# Designing a minibinder against a DUF1380 domain-containing protein from Enterobacterales

Target sequence: MYGTVNALCAKLLQQYRADELITLIVWTKEDVMAVLDGSGLTEDGAAEMLSMMDSLGGLHEYGVGEDTLRVLLDNIREQEAQTREVSVPAAALEKVLRVAGDYMRREDAEGGEGSAMRRWPYENAAIKVAQAALDK

Starting binder sequence: SRVRFSDDAEFQASIDGNNLQILARAPSARAIRRILAEIERDEYPNVRIKVAVIRSNHDPRRYLLLFAGGIPEEAVEDIARLVAERLARQ

Folding the sequences together gives this model.
Amino acid sequence: MYGTVNALCAKLLQQYRADELITLIVWTKEDVMAVLDGSGLTEDGAAEMLSMMDSLGGLHEYGVGEDTLRVLLDNIREQEAQTREVSVPAAALEKVLRVAGDYMRREDAEGGEGSAMRRWPYENAAIKVAQAALDK
Amino acid sequence: SRVRFSDDAEFQASIDGNNLQILARAPSARAIRRILAEIERDEYPNVRIKVAVIRSNHDPRRYLLLFAGGIPEEAVEDIARLVAERLARQ
């Protein structure tokens, strides 16, 4: 469960009897930042990681180690990179996409159908996104 | 949206957007890493597949694979299928 101390206390009383013996293992933003020291993680990024930890299945079975937190950090940074935008003239982008499209067609011709997608999956996805933007 | 590729006891994949998680039975973490390296070498030479391979503390033959994000949607389903196929050959 993830939330404020007040919200979590309420959830615990809803899920358990008040006299039931339980053990709580608590993660804070400071704990995440300490494990990933030197990463440049902000407090807001650490809070997002705490939320993502709650979404992982089977945490009591698999635990949360540094490797897990680094995967979550990579996911946050990839998502941030995907939202950065720049403005370019449409005519310039059309020329770039023509060359990229020609390259991908050549890859398929040389390696067989589907070769371009397997060799260059990120770039094929980027071409589709850019073409969709031009078609607006 | 979540996608499942097989029934649960030996292999389960969950895809949410570009995020892939796999629960799988395997003989070792080394076997899993070998399969991932083969997929990277043979099928996706320009993709670095970053993954945390975590053994269950309840069952030493069960593993959670947490893939780093950003793998394009078209490749994510194919990678999950390839992992399932190669584990089945073990």
């Amino acid at each position: 469960m993830y939330g404020t101390v007040n919200a979590l206390c309420a959830k615990l009383l809803q899920q358990y009897r008040a006299d039931e013996l339980i053990t709580l293992i608590v993660w804070t933003k400071e704990d995440v930042m300490a494990v990933l020291d030197g990463s440049g993680l902000t407090e807001d990024g650490a809070a997002e990681m705490l939320s993502m930890m709650d979404s992982l299945g089977g945490l009591h079975e698999y635990g949360v180690g540094e490797d897990t937190l680094r995967v979550l950090l990579d996911n946050i940074r990839e998502q941030e990179a995907q939202t950065r935008e720049v403005s370019v003239p449409a005519a310039a982008l059309e020329k770039v996409l023509r060359v990229a499209g020609d390259y991908m067609r050549r890859e398929d011709a040389e390696g067989g159908e589907g070769s371009a997608m397997r060799r260059w999956p990120y770039e094929n996805a980027a071409i589709k996104v850019a073409q969709a933007a031009l078609d607006k | 949206s979540r996608v499942r590729f097989s029934d649960d006891a030996e292999f389960q994949a969950s895809i949410d957007g570009n995020n892939l998680q796999i629960l799988a039975r395997a003989p070792s973490a080394r076997a899993i890493r070998r399969i991932l390296a083969e997929i990277e070498r043979d099928e996706y030479p320009n993709v670095r597949i970053k993954v945390a391979v975590i053994r269950s503390n309840h069952d030493p033959r069960r593993y959670l694979l947490l893939f780093a994000g950003g793998i394009p949607e078209e490749a994510v389903e194919d990678i999950a299928r390839l992992v399932a196929e190669r584990l089945a050959r073990q």

Every structure and binding effect described here is predicted by computation, not measured.

## R55W + R62M

Predicted binding of the target after R55W + R62M deteriorates sharply. Both binder arginines, on strands 4 and 5, only graze target Y62, and the mutant cannot be placed reliably on the target. Trading two charges for hydrophobic groups may disturb the sheet, but such faint contacts do not explain the loss. Neither change is kept.

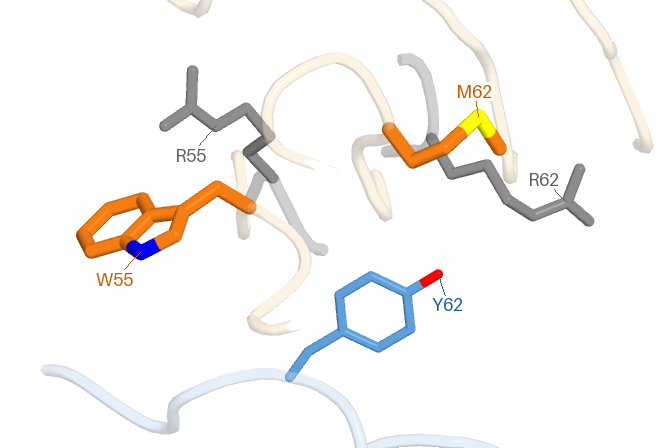
R55W + R62M near target Y62, with old side chains gray, new ones orange and target residues blue. The close-ups each come from a single predicted structure, whose polar contacts are dashed; the text counts only contacts that most of the models share.

## N18D + N19K + E43K + A68M

It would seem that N18D + N19K + E43K + A68M leaves predicted affinity far lower. In the parent sequence, N18 has no lasting contact, N19 brushes target N75, E43 brushes target R118, and A68 lies at the edge of target V71, D74 and N75. No dependable complex emerges for the mutant. A lysine near R118 could be repelled, and methionine could crowd position 68, but the effects cannot be separated. All four changes are dropped.

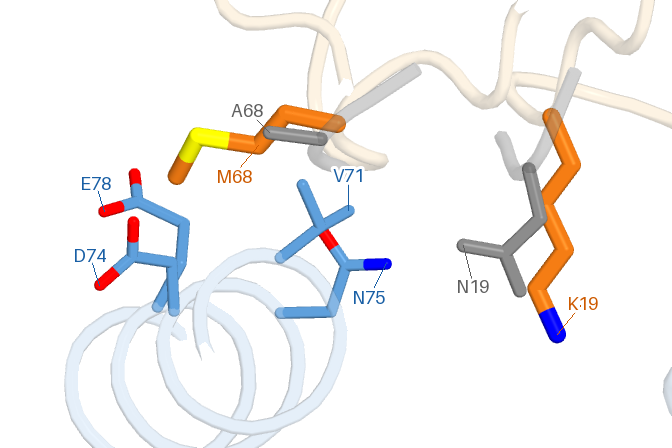
A68M and N19K with target V71, D74, N75 and E78.

## H58K

H58K yields a binder that is predicted to grip the target about as firmly as the parent sequence. Histidine and lysine in this binder loop both rest against target E61. The added positive charge forms no salt bridge, which may be why it brings no benefit. The parent sequence retains H58.

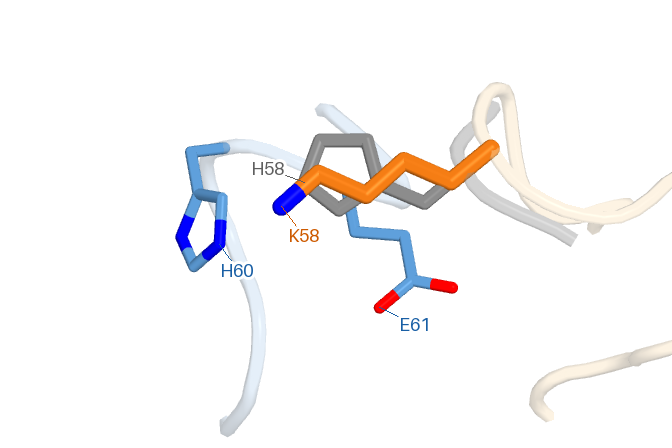
H58K beside target H60 and E61.

## V47I + R55Q + F67L + E74D

Following V47I + R55Q + F67L + E74D, the binder is predicted to bind more weakly. Binder loop residue 47 still leans on target P121 and Y122, while positions 55 and 67 stay peripheral. The shorter acid at binder position 74 keeps both the contact with target M117 and the salt bridge to target K128. Binder N19 even gains a hydrogen bond to target N75, so the contacts leave the decline unexplained. The mutant is set aside.

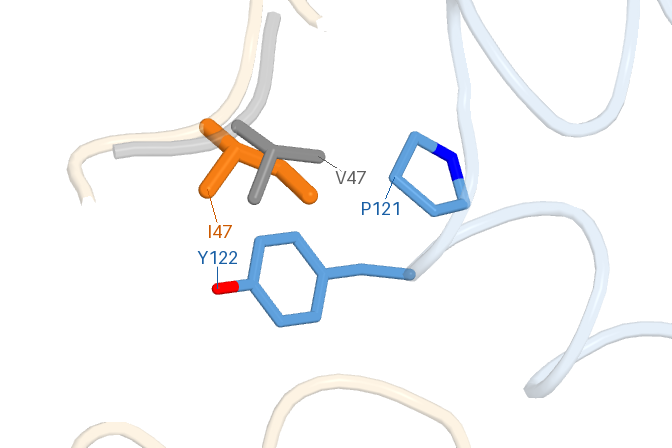
V47I with target P121 and Y122.

## Y63R

Judging by the prediction, Y63R is a loss for binding. Binder Y63, on strand 5, makes only glancing contact with target Y62, yet with arginine there the binding mode becomes uncertain. The ring may matter more for supporting the binder's own structure than for touching the target. Y63 stays.

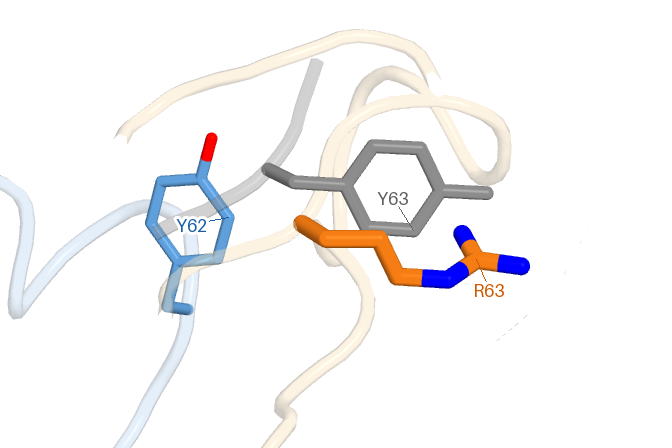
Y63R near target Y62.

## Y63F

Consider Y63F. It makes little difference to predicted binding. Phenylalanine skims target Y62 just as the binder's tyrosine does. Alongside the arginine mutant, this suggests that position 63 benefits from an aromatic ring and can spare the hydroxyl. The parent sequence is unchanged.

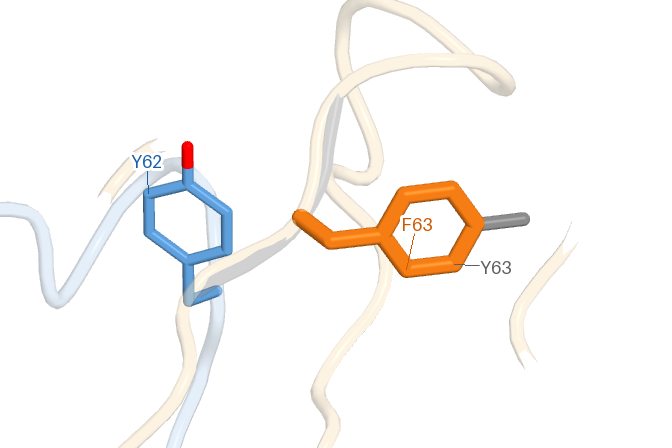
Y63F near target Y62.

## Y44R

Modelled binding after Y44R deteriorates. Binder Y44 sits in a loop and lies against target R118, whereas the mutant has no well-defined placement on the target. An aromatic ring is a good partner for an arginine side chain, and replacing it with another positive charge plausibly turns that contact into repulsion. The change is discarded.

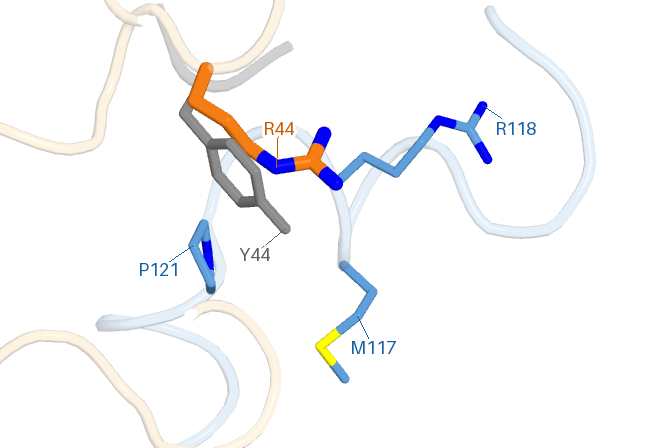
Y44R with target M117, R118 and P121.

## N46R

It appears that N46R leaves predicted affinity higher. Binder loop residue N46 hydrogen-bonds to the backbone of target R119 and nestles against R119 and W120. Arginine preserves the hydrogen bond and the W120 contact, although it brings its charge close to that of R119.

Elsewhere, binder Y44 and D78 now reach target M117, and binder E74 hydrogen-bonds to target N124. The gain may come from this closer seating of the surrounding residues. The mutant becomes the parent sequence.

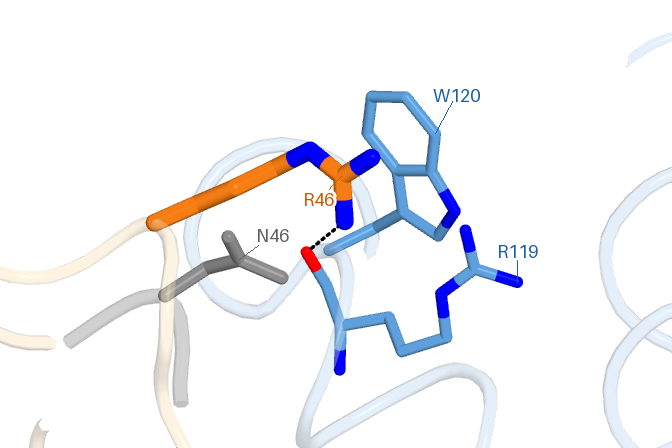
N46R with target R119 and W120.

## Y44A + A52L + N57K + A68V

Y44A + A52L + N57K + A68V yields a binder expected to hold the target far less firmly, and no credible complex is found. Alanine removes the binder ring that covers target M117, R118 and P121. Larger side chains replace binder A52, against target D67, and binder A68, near target V71. Binder N57, which hydrogen-bonds to the backbone of target E61, is also replaced. Any of these could contribute, and none is carried forward.

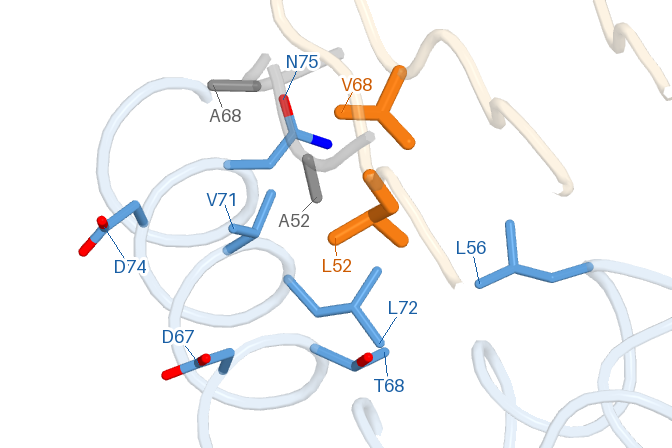
A52L and A68V with target residues including D67, T68, V71, D74 and N75.

## L64F + A68D + G70A + R81Y

Following L64F + A68D + G70A + R81Y, predicted binding is much weaker, with no trustworthy arrangement of the two chains. In the parent sequence, L64 contacts target Y62, A68 and G70 sit in a loop at the target's surface, and R81 lies near the like-charged target R118. Aspartate at 68 may be repelled by target D74, and losing glycine may strain the loop, though neither idea is tested separately here. The parent sequence stands.

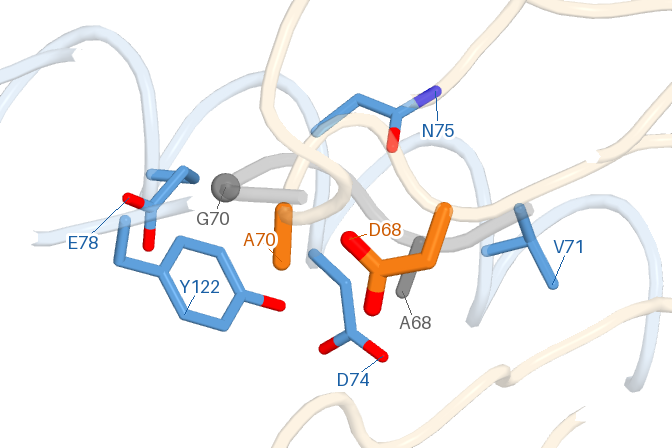
A68D and G70A with target V71, D74, N75, E78 and Y122.

## P72F + E74Y

In the model, P72F + E74Y is a large loss for binding. Binder P72 fits against target P121, Y122 and A125, while phenylalanine only brushes Y122. On binder helix 2, tyrosine at 74 touches target M117, A125 and K128 but gives up glutamate's salt bridge to K128 and hydrogen bond to N124. Binder Y44 and D78 also lose M117. The two rings together seem to fit this patch poorly, and both are dropped.

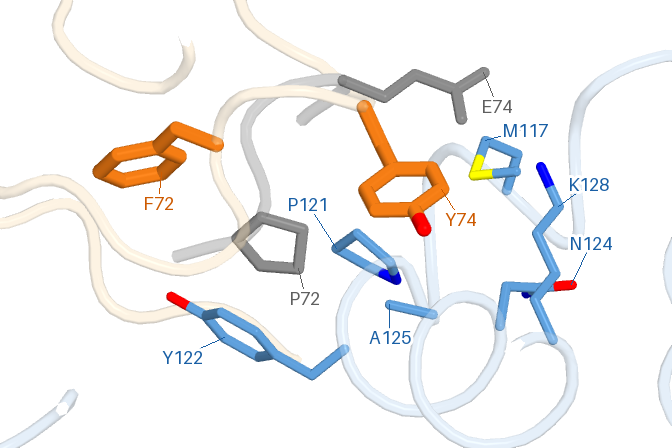
P72F + E74Y with target M117, P121, Y122, N124, A125 and K128.

## H58K + L64R

Next comes H58K + L64R. It helps predicted binding. Binder K58 rests on target E61, as histidine does. On strand 5, binder R64 maintains leucine's contact with target Y62 and adds a hydrogen bond to the backbone of target G57.

Arginine can lay its long stem along a ring while its tip reaches a backbone carbonyl. Since H58K alone is neutral in an earlier background, L64R is the likelier source of the gain. Both changes enter the parent sequence.

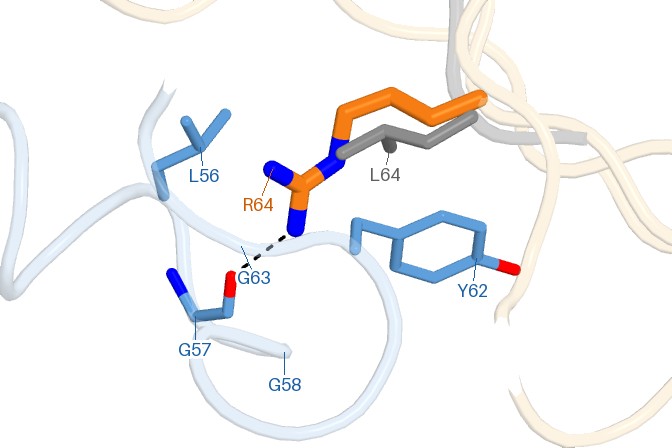
L64R with target L56, G57, G58, Y62 and G63.

## I54N

Computed binding after I54N deteriorates. On binder strand 4, asparagine retains isoleucine's contact with target Y62 and adds a hydrogen bond to target T68. Binder R64 gains a bond to the backbone of target G63, but binder R62 loses a salt bridge to target E61, and binder L66 shifts from target T68 to L72. In this background, the new bonds apparently fail to repay the rearrangement. The parent sequence keeps I54.

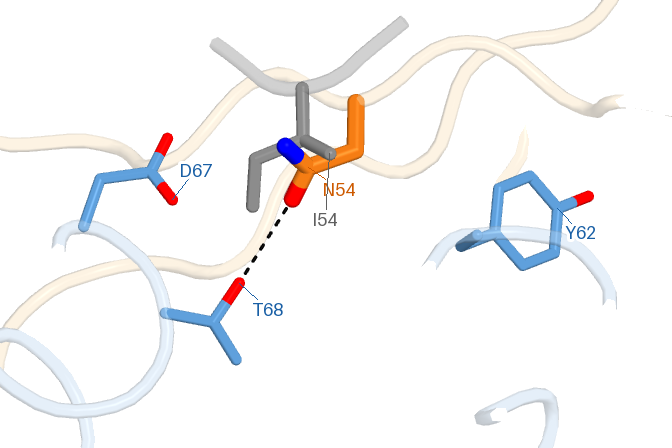
I54N with target Y62, D67 and T68.

## R46N + I54N + R61D + I71L

It would seem that R46N + I54N + R61D + I71L leaves predicted affinity higher. Binder R46 by now touches only target W120, and restoring asparagine recovers the contact and backbone hydrogen bond with target R119. Binder N54 bonds to both target D67 and T68. Binder L71 settles against target Y122, which isoleucine only grazes, while binder position 61 has no lasting contact before or after. The salt bridge from binder R62 to target E61 is lost, as is the contact of binder L66 with target T68.

All four changes pass into the parent sequence, and none can be credited individually. Because I54N alone is unfavorable and R46N undoes an earlier gain, their effects may depend on context or be outweighed by the other changes.

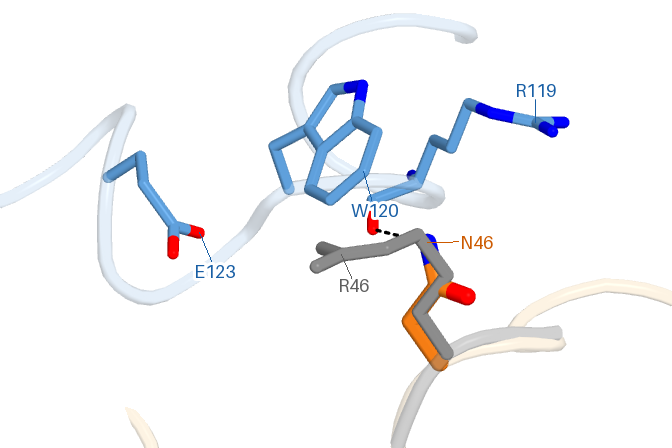
R46N with target R119, W120 and E123.

## A68E

A68E yields a binder predicted to grip the target less firmly than the parent sequence. Binder A68 now tucks against target V71 and D74. Glutamate still touches V71 but sets a negative charge beside D74. The backbones of binder F67 and G69 lose hydrogen bonds to target N75 and Y122, respectively, and binder N19 trades its contact with target L56 for a bond to N75. Repulsion and extra bulk probably unsettle the loop, so A68 stays.

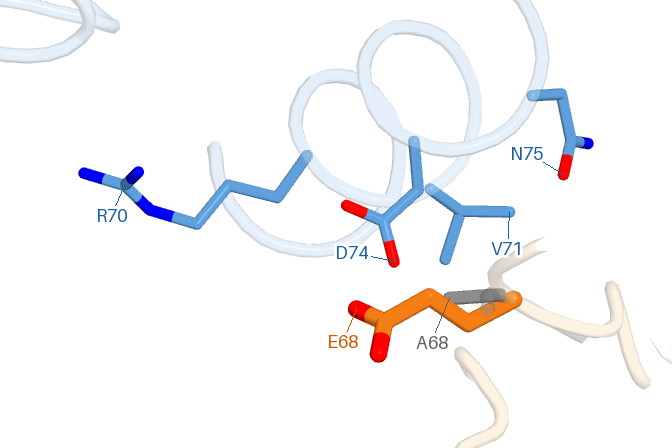
A68E with target R70, V71, D74 and N75.

## R64K

Following R64K, the binder is expected to bind far more weakly. In the parent sequence, R64 lies against target L56 and Y62 and bonds to the backbone of target G57. Lysine keeps the Y62 contact and bonds to the backbones of both L56 and G57, but no longer packs against L56. Binder N19 also loses L56, and the hydrogen bonds from binder N54 to target D67 and binder F67 to target N75 disappear.

Charge and backbone bonding thus seem insufficient without arginine's broad, flat tip. The change is not kept.

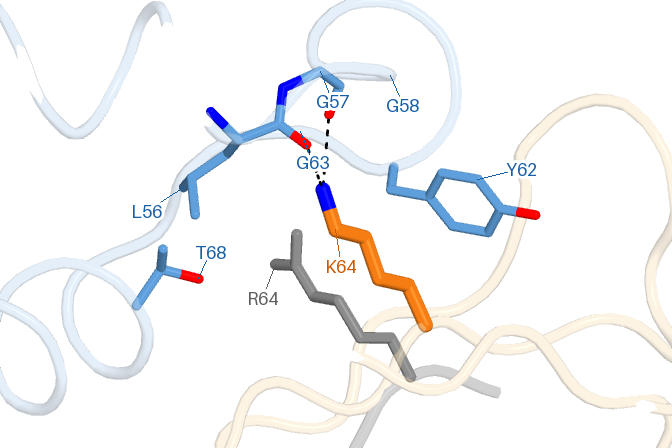
R64K with target residues including L56, G57 and Y62.

## R64L

By the prediction, R64L is a large loss for binding. The original leucine contacts target Y62 but offers neither the G57 hydrogen bond nor the packing against L56. Binder N19 again swaps target L56 for N75, binder E43 loses target R118, and binder N54 loses its bond to target D67. This single reversion supports arginine's role in the earlier gain, and R64 remains.

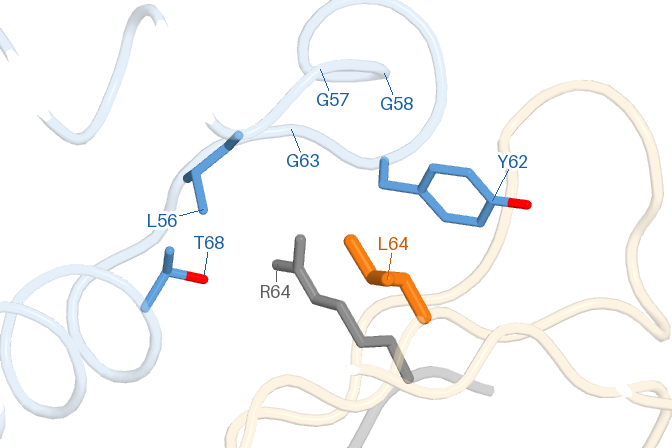
R64L with target residues including L56, G57 and Y62.

## The resulting design

The best design overall is the R46N + I54N + R61D + I71L mutant, which differs from the start by I54N + H58K + R61D + L64R + I71L. It is predicted to bind far better than the starting binder, with a confidently modelled interface.

Final binder sequence: SRVRFSDDAEFQASIDGNNLQILARAPSARAIRRILAEIERDEYPNVRIKVAVNRSNKDPDRYRLLFAGGLPEEAVEDIARLVAERLARQ

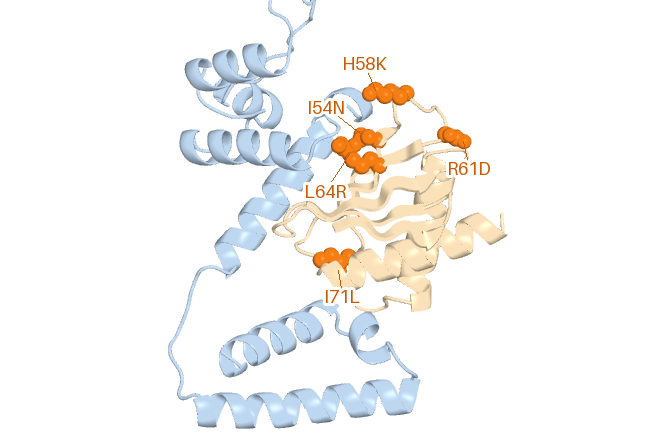
The whole final complex, with the target pale blue, the binder pale orange and side chains that differ from the start as orange spheres.

## What this target wants from a binder

Around target L56, G57 and Y62, the predictions strongly favor arginine at binder position 64 over lysine or leucine, probably because it combines packing with a backbone hydrogen bond. Binder S56 and N57 hydrogen-bond to target E61, and position 58 accepts histidine or lysine. Position 63 does better with tyrosine or phenylalanine than with arginine.

Along the target helix spanning D67 to N75, the favored design has a compact loop, with alanine at binder position 68 and backbone hydrogen bonds from F67, G69 and G70. Binder N54 bonds to target D67 and T68, but succeeds only alongside other changes.

Across target M117 to K128, the predictions favor aromatic Y44 against R118, L71 and P72 against Y122, and acidic E43, D78 and E74 paired with R118 or K128, though only Y44 is tested singly. Position 46 accommodates asparagine or arginine against W120, depending on the background.

The predictions argue against arginine at binder position 44, an acid at 68, and bulky rings at 72 and 74 together. They also caution against judging a change by a new hydrogen bond alone, since several mutants gain one while losing neighboring contacts and predicted affinity.